# Nanobody variants against a Pseudoalteromonas hydroxylase domain protein

The target was an aspartyl/asparaginyl/proline hydroxylase domain-containing protein from Pseudoalteromonas.

Target sequence: MCYFDGKIRQLTTVPDSIFEPLYKKVQLSSTKWDSINSAKPNNFQCFHSTEHIVFQFPKNLDNHLESYYTHQWENWKMTIQPLIDHVIKVYNYHNGRTARIMLAKLLPHSHIDLHIDQHVSADIPHKIHIPIITNKEVLFIEEDKGFHLSPKIAYEVNNKIMHGVINKSDQARIHLIFDFFDSP

Starting nanobody, numbered sequentially along the chain: QVQLVESGGGLVQAGGSLRLSCAASGSIFRIYDMGWYRQAPGKQRELVAVIDTDGDTFYADSVEGRSTISSDNAKNTVYLQLSSLKPEDTAVYYCNAEKAILRSGDADFHYWGQGTQVTVSS

Predicted complex (target, then binder):
């Protein structure tokens, strides 16, 4: 499999007919996210900057080839799968598969520390972001450069070099994120 | 670390019933959606049923109307009642615990049991 050795690249634009259904569903879910957080805290002095809804996950972090879909996927697949299908065309792979699919919320005034993804299941797949809700005060950091990722555009990000995210705004940022590879 | 232990599998005739149990270590049902998955030889692991932290249930189409998932919080145990069993239901059945929302600083997203074999003879 070919890996991406740059920082961030734009893959394609997402047509409104495919983007808007997911955008609307994400907006409707924001009340649900808030309700879940307030009604079912881990109860103690947990501090967090990110929240994820996971739709597909590796069975273990050592093998990207073995994954499963969570029950959340049944509720979301009709709005998410069309975006994935549209974006993955740019790779032109014979047997393209996803290994991980999630919605990722970065809370207002929060950040994700600089890191490199170390587990084996992150080594081979392409990591793809589609910004759903964001603003210009949100920067994706790759090594020493910051990038604002715009809605309705799919990006491949290099998770194999130091990276992080800063959200200095009063608004949450939500991306669709998936890991994509050519299956042998 | 959460440990999940399944029991109640075995050999049953087509049309029969079985009740699977999953005993969980610790008090996890407030935090984790509890589910049953199954894997037949040569097939991918697939969802069977889930009971979420609010007690709401979801069933895969293949078992809808033939299965009931329930929990007993006092015993830290989740049950899957299977009825009208078909040979196609033959699989290893796995108990699973998954977080509905994964937050930074949380432990692992999911836990799996080691599985219990269900075999449906014709």
């Amino acid at each position: 499999m070919c890996y991406f050795d740059g920082k961030i690249r734009q893959l394609t634009t997402v047509p409104d007919s495919i983007f808007e259904p997911l955008y609307k569903k994400v907006q409707l879910s924001s009340t649900k996210w808030d309700s879940i957080n307030s009604a079912k805290p881990n109860n103690f002095q947990c501090f967090h900057s990110t929240e994820h809804i996971v739709f597909q996950f590796p069975k273990n972090l050592d093998n990207h080839l073995e994954s499963y879909y969570t029950h959340q996927w049944e509720n979301w697949k009709m709005t998410i799968q069309p975006l994935i299908d549209h974006v993955i065309k740019v790779y032109n792979y014979h047997n393209g598969r996803t290994a991980r699919i999630m919605l990722a919320k970065l809370l207002p005034h929060s950040h994700i520390d600089l890191h490199i993804d170390q587990h084996v299941s992150a080594d081979i797949p392409h990591k793809i972001h589609i910004p759903i809700i964001t603003n210009k005060e949100v920067l994706f950091i790759e090594e020493d450069k910051g990038f604002h990722l715009s809605p309705k555009i799919a990006y491949e990000v290099n998770n194999k070099i130091m990276h992080g995210v800063i959200n200095k705004s009063d608004q949450a940022r939500i991306h669709l994120i998936f890991d994509f590879f050519d299956s042998p | 670390q959460v440990q999940l232990v399944e029991s109640g599998g075995g050999l049953v005739q087509a049309g029969g019933s079985l009740r699977l149990s999953c005993a969980a270590s610790g008090s996890i049902f407030r935090i984790y959606d509890m589910g049953w998955y199954r894997q037949a030889p040569g097939k991918q692991r697939e969802l069977v049923a889930v009971i979420d932290t609010d007690g709401d249930t979801f069933y895969a189409d293949s078992v809808e109307g033939r299965s009931t998932i329930s929990s007993d919080n006092a015993k830290n145990t989740v049950y899957l009642q299977l009825s009208s069993l078909k040979p196609e239901d033959t699989a290893v059945y796995y108990c699973n615990a998954e977080k509905a929302i994964l937050r930074s600083g949380d432990a692992d997203f999911h836990y799996w049991g080691q599985g219990t074999q269900v075999t449906v003879s014709s």

All structures and binding outcomes here are computed predictions, with no measured affinities behind them.

## The binder's CDR loops

Predicted affinity following Asp54→Ile turned out far lower than for the starting design, which remained the reference, the best design so far. This CDR2 aspartate had made no steady contact with the target, yet the variant could not be placed reliably. The contacts did not explain the loss.

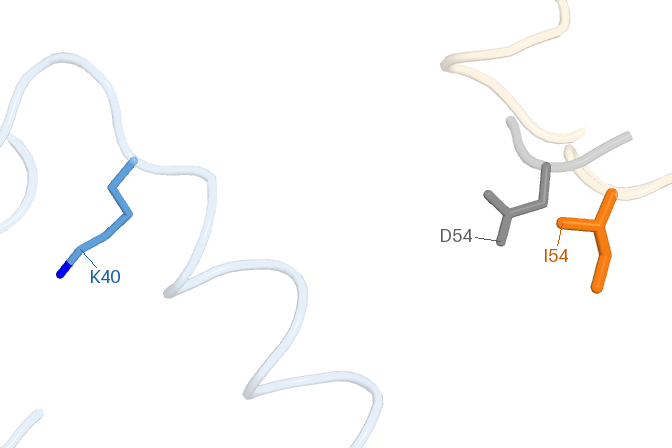
Asp54→Ile is shown with target Lys40, with the old side chain gray, the new one orange and target residues blue, as in all the close-ups. Each close-up shows one of several predicted models, with close polar atoms joined by dashes; the description keeps to bonds found in a majority of the models.

With Thr53→Pro + Ala100→Glu applied, modelled binding was roughly maintained, and the reference stood. Neither residue at CDR2 position 53 engaged the target steadily. In CDR3, Ala100 had grazed target His52, Ile53 and Gln72, and glutamate added only a glancing contact with target Lys32. Binder Arg103 gained packing against target Glu51, while binder Glu98 lost its packing against target Tyr68.

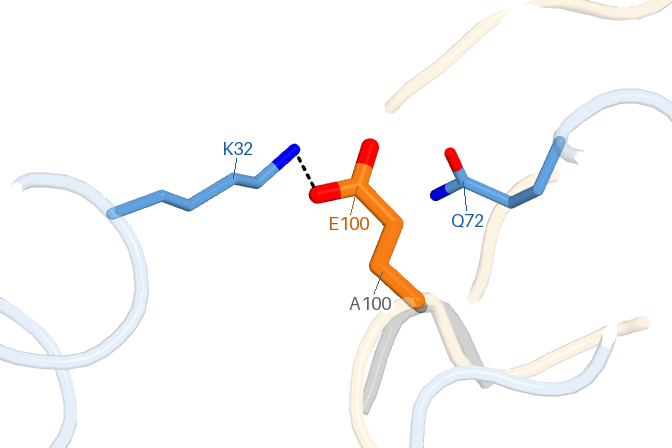
Ala100→Glu is shown with target Lys32 and Gln72.

Leu102→Phe + Phe109→Thr left the predicted hold on the target much looser, with no dependable pose, and was discarded. In CDR3, the Leu102 backbone had hydrogen-bonded to target His52, and Phe109 had rested against target Val54, Phe57 and Thr70. A small, polar threonine would probably cover that largely hydrophobic patch poorly, but the two swaps were not separated.

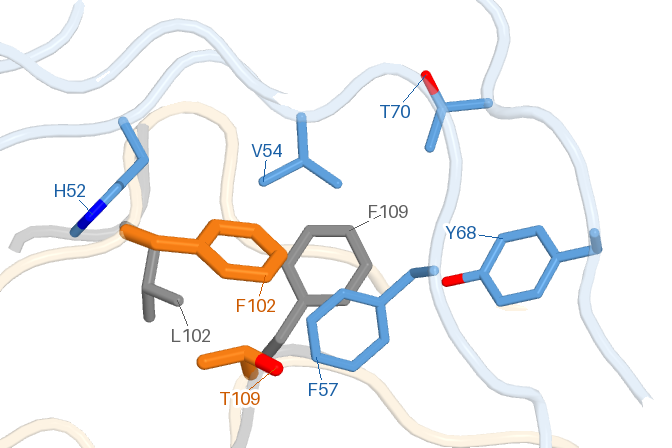
Leu102→Phe + Phe109→Thr is shown with target His52, Val54, Phe57, Tyr68 and Thr70.

Computed affinity after Ile31→Thr + Ala107→Ile came out higher, and this variant became the reference. Neither position, in CDR1 and CDR3 respectively, made steady target contact before or after. Elsewhere, framework Tyr37 gained a hydrogen bond to the backbone of target Tyr69 and packing against target His71, which also formed a hydrogen bond with binder Asn96. Binder Glu98 let go of target Tyr68. The benefit therefore seemed indirect and could not be assigned to either swap.

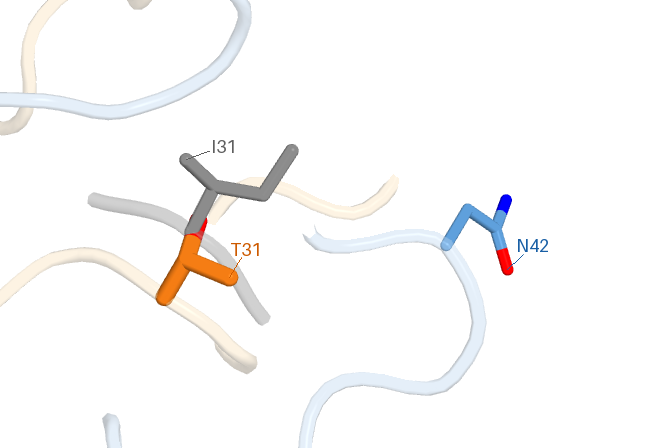
Ile31→Thr is shown with target Asn42.

## Around target Phe57 and Tyr68

With Phe58→Tyr + His110→Val in place, binding was predicted to stay about level, and neither swap was kept. In CDR2, Phe58 had leaned on target Glu74, whereas tyrosine found no steady partner. In CDR3, His110 had packed against target Phe57 and Tyr68 and hydrogen-bonded to the latter, but valine only brushed them. Binder Glu98 also lost a hydrogen bond to target His71. Evidently none of these contacts was indispensable.

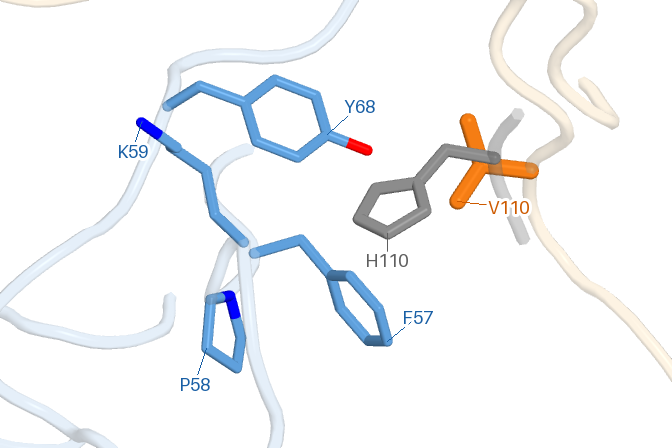
His110→Val is shown with target Phe57, Pro58, Lys59 and Tyr68.

His110→Lys made the modelled grip far looser than that of the reference and was dropped. No reliable pose emerged. Since valine had been tolerated, losing the histidine's hydrogen bond to target Tyr68 was an unlikely explanation. More plausibly, a long, positively charged side chain suited neither the target's aromatic rings nor its nearby Lys59.

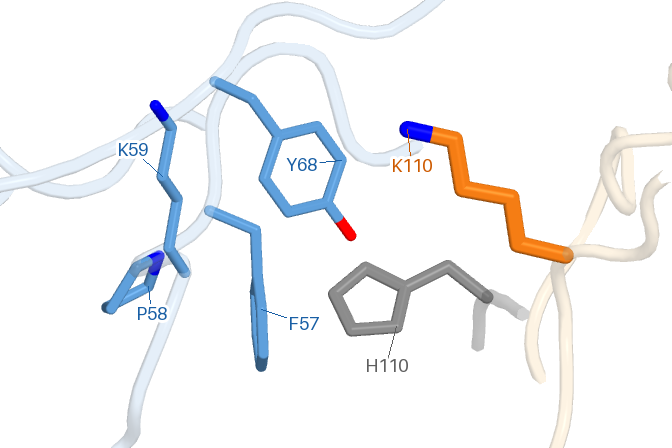
His110→Lys is shown with target Phe57, Pro58, Lys59 and Tyr68.

## The target segment from Ser49 to His52

Predicted affinity following Gly35→Ser + Ser104→Pro was far lower, and the variant, which had no convincing pose, was set aside. Gly35 of CDR1 had just grazed target His71. Ser104 of CDR3 had hydrogen-bonded to the backbone of target Ser49 and Thr50, including a backbone-to-backbone bond with Thr50. Crowding at position 35 or lost bonds at position 104 could have been responsible.

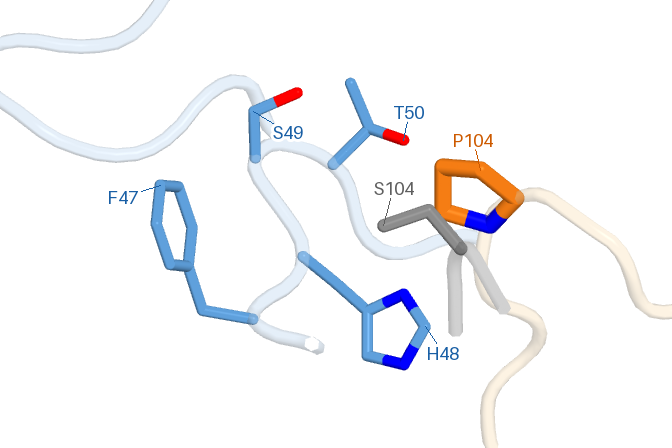
Ser104→Pro is shown with target Phe47, His48, Ser49 and Thr50.

With Glu98→Tyr + Leu102→Ile applied, computed binding was greatly reduced, so the reference was retained. In CDR3, Glu98 had packed against target Thr70 and His71 and hydrogen-bonded to both the backbone and side chain of His71. Leu102 had paired with the backbone of target His52 and touched target Val54. The variant gave no trustworthy pose. A bulky ring may have disrupted the polar network, though a contribution from isoleucine could not be excluded.

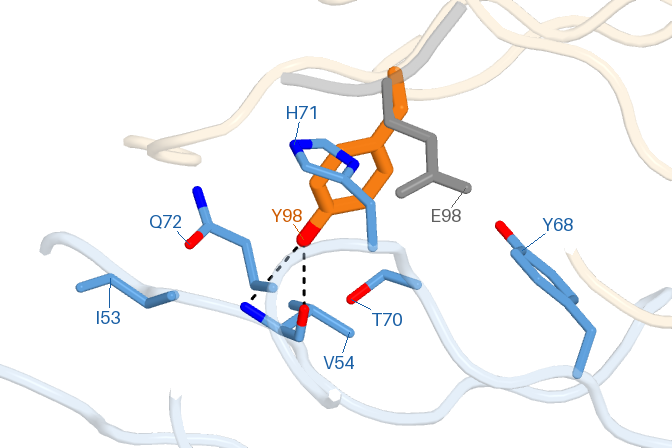
Glu98→Tyr is shown with target Ile53, Val54, Tyr68, Thr70, His71 and Gln72.

Ser104→Pro alone left the predicted hold much looser and was rejected. Proline still lay against target Ser49 and Thr50, but the serine's hydrogen bonds vanished, and binder Arg103 lost its packing against target His48. Proline has neither a hydroxyl nor a backbone NH to donate, which probably explained the cost. This swap could by itself have accounted for the earlier result with Gly35→Ser.

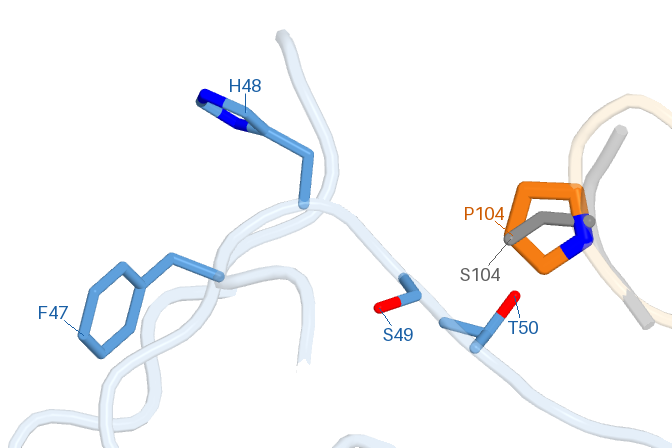
Ser104→Pro is shown on its own with target Phe47, His48, Ser49 and Thr50.

Modelled affinity after Gly35→Tyr + Ile101→Ser proved far lower, and the reference stayed. Ile101 of CDR3 had packed against target Trp33 and Glu51, and serine offered much less nonpolar surface. Tyrosine, meanwhile, put a large ring where glycine had sat close to target His71. With no reliable pose, the two possible causes could not be told apart.

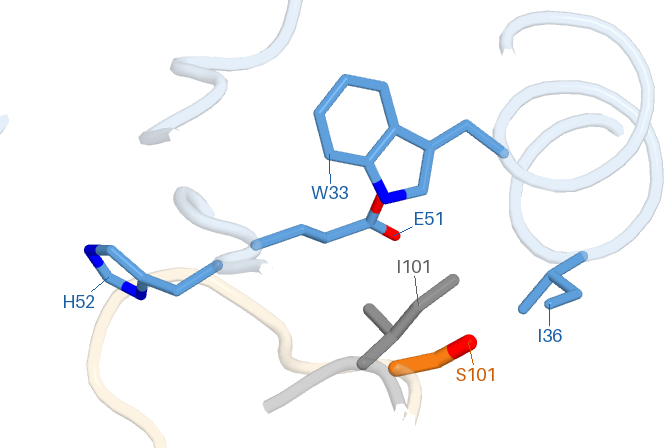
Ile101→Ser is shown with target Trp33, Ile36, Glu51 and His52, with the variant laid onto the earlier design's pose.

With Leu102→Phe + His110→Val introduced, predicted binding was enhanced, and the pair entered the reference. Phe102 kept the backbone pairing with target His52 and added another hydrogen bond to that residue from its own backbone, though leucine's packing against target Val54 was lost. Val110 packed against target Phe57 but gave up target Tyr68. Binder Ser104 gained a hydrogen bond to target Thr50, while binder Glu98 lost one to target His71.

The pair may have seated CDR3 better along the target strand, although neither swap was tested alone. The result also suggested that threonine at position 109 had been the liability when Leu102→Phe was first tried.

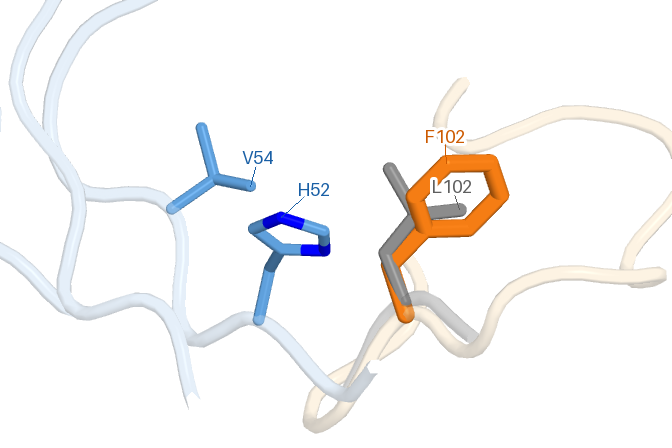
Leu102→Phe is shown with target His52 and Val54.

## Target His71 and the flanking CDR3 contacts

Asp33→Thr + Arg103→Lys left the computed hold about as it was and was not adopted. In CDR1, Asp33 had only skimmed target His71 and Gln72, whereas threonine hydrogen-bonded to His71. In CDR3, lysine kept the arginine's packing against target His48 and Glu51 but exchanged the Glu51 salt bridge for a hydrogen bond to target Asn37. The backbone of binder Ala100 gained a bond to target Gln72, and framework Leu47 lost contact with target His71. Gains and losses apparently balanced.

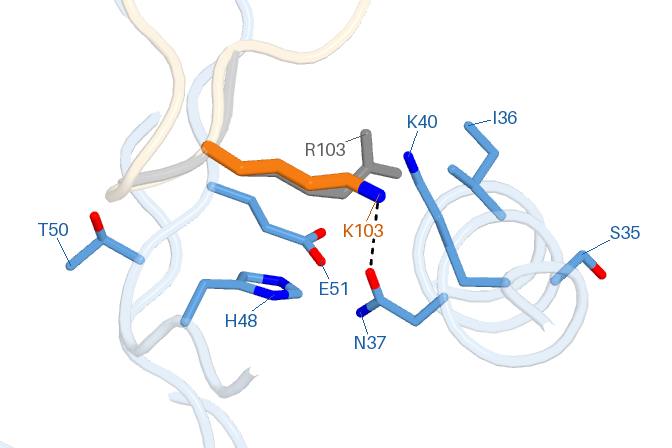
Arg103→Lys is shown with target Ser35, Ile36, Asn37, Lys40, His48, Thr50 and Glu51.

Predicted affinity following Phe58→Tyr alone was essentially unchanged, so phenylalanine stayed. Instead of resting on target Glu74, the tyrosine packed against target His71 and hydrogen-bonded to its backbone. Binder Arg103 also gained a bond to the backbone of target Ile36. Either ring seemed acceptable, and extra hydrogen bonds did not guarantee an improvement.

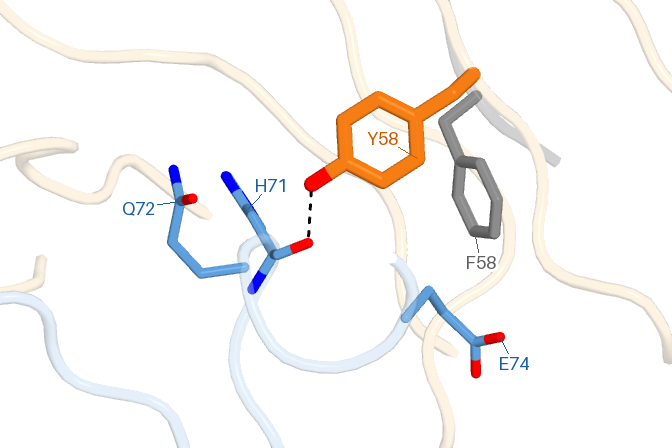
Phe58→Tyr is shown with target His71, Gln72 and Glu74.

With Gly35→Glu + Phe109→Leu applied, modelled binding fell sharply, and the variant was discarded without a credible pose. Glutamate brought bulk and charge close to target His71, while leucine removed the ring that had covered target Val54, Phe57 and Thr70. Every replacement at either position had fared badly, but always alongside another swap, so neither residue was proven essential.

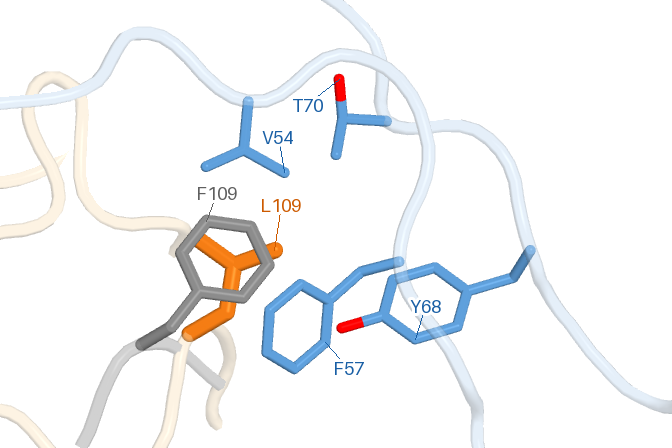
Phe109→Leu is shown with target Val54, Phe57, Tyr68 and Thr70.

Phe102→Leu + Val110→Ser left the predicted grip far looser and was not kept. Leu102 retained only the backbone pairing with target His52. Ser110 lost the packing against target Phe57 and merely brushed target Tyr68. Binder Asp33 gained packing against target His71, but hydrogen bonds from binder Tyr37 to the His71 backbone and from binder Ser104 to target Thr50 disappeared. Leucine had been tolerable alongside Val110 earlier, so the small, polar serine probably contributed, although both swaps may have mattered.

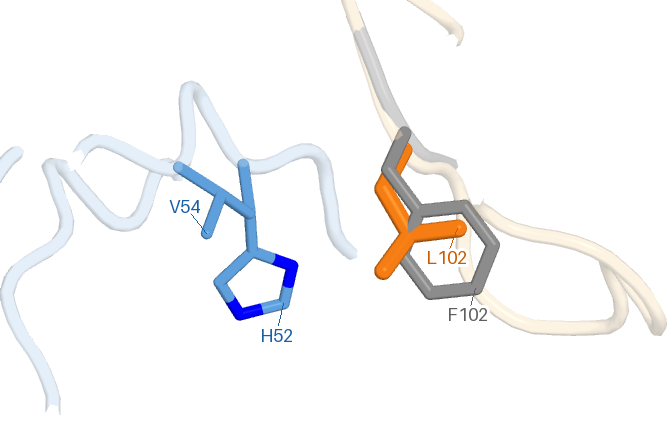
Phe102→Leu is shown with target His52 and Val54.

## Positions at the rim of the interface

Computed affinity following Asp108→Ala turned out higher, making this variant the reference. Neither residue at this CDR3 position made steady target contact, but binder Glu98 regained its hydrogen bond and packing with target Tyr68. Removing a negative charge may have let the loop settle differently, an indirect effect that the contacts could not confirm.

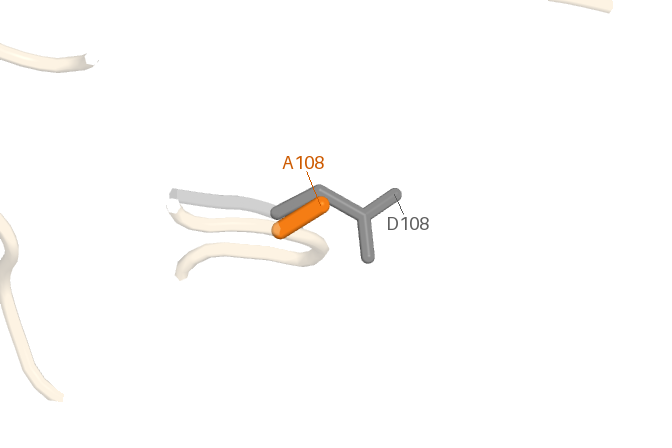
Asp108→Ala is shown with no target residue close enough to be drawn.

With Asp33→Pro applied, predicted binding was strongly reduced, and the reference held. Asp33 had only grazed target His71, and proline made no steady contact. The pose shifted, however: binder Glu98 lost its packing against target Tyr68, and binder Phe102 lost a backbone hydrogen bond to target His52. Since threonine had been tolerated here, proline's constraint on the CDR1 backbone was a likelier cause than the missing charge.

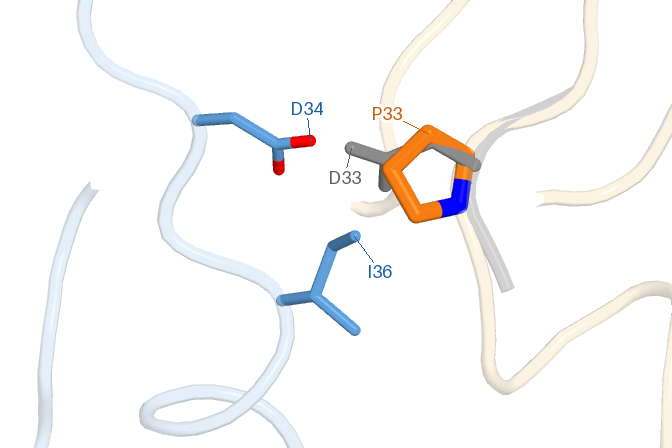
Asp33→Pro is shown with target Asp34 and Ile36, with the old binder laid onto the new pose.

## The interface as a whole

The best design carried Ile31→Thr + Leu102→Phe + Ala107→Ile + Asp108→Ala + His110→Val. It was predicted to bind far better than the starting nanobody, with a confidently modelled interface.

Final sequence: QVQLVESGGGLVQAGGSLRLSCAASGSIFRTYDMGWYRQAPGKQRELVAVIDTDGDTFYADSVEGRSTISSDNAKNTVYLQLSSLKPEDTAVYYCNAEKAIFRSGDIAFVYWGQGTQVTVSS

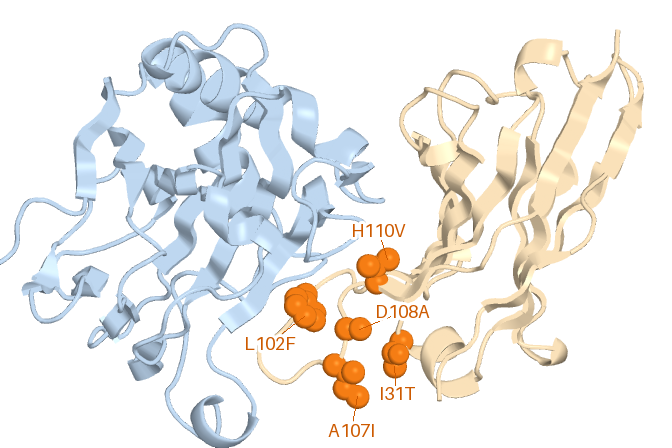
The whole final complex is shown with the target pale blue, the binder pale orange and the side chains that differ from the start as orange spheres.

The predictions favored a CDR3 that hydrogen-bonded along target Ser49, Thr50 and His52, using serine at binder position 104 and the backbone of Phe102. Between them, Arg103 formed a salt bridge with target Glu51, though lysine appeared acceptable. Nonpolar side chains suited the adjoining surfaces: Ile101 against target Trp33 and Ile53, Phe109 against target Val54, Phe57 and Thr70, and Val110 against target Phe57.

Target Tyr68 and His71 formed the other anchor. They took hydrogen bonds from binder Tyr37, Asn96 and Glu98, and packing from binder Leu47, Val50 and Trp112. Either aromatic residue tested served at binder position 58, and an uncharged alanine was preferred to aspartate at 108.

The predictions argued most clearly against proline at binder positions 33 and 104, lysine at 110 and isoleucine at 54. On the less certain evidence of paired swaps, they also favored keeping Gly35, Glu98, Ile101 and Phe109, and avoiding serine at 110.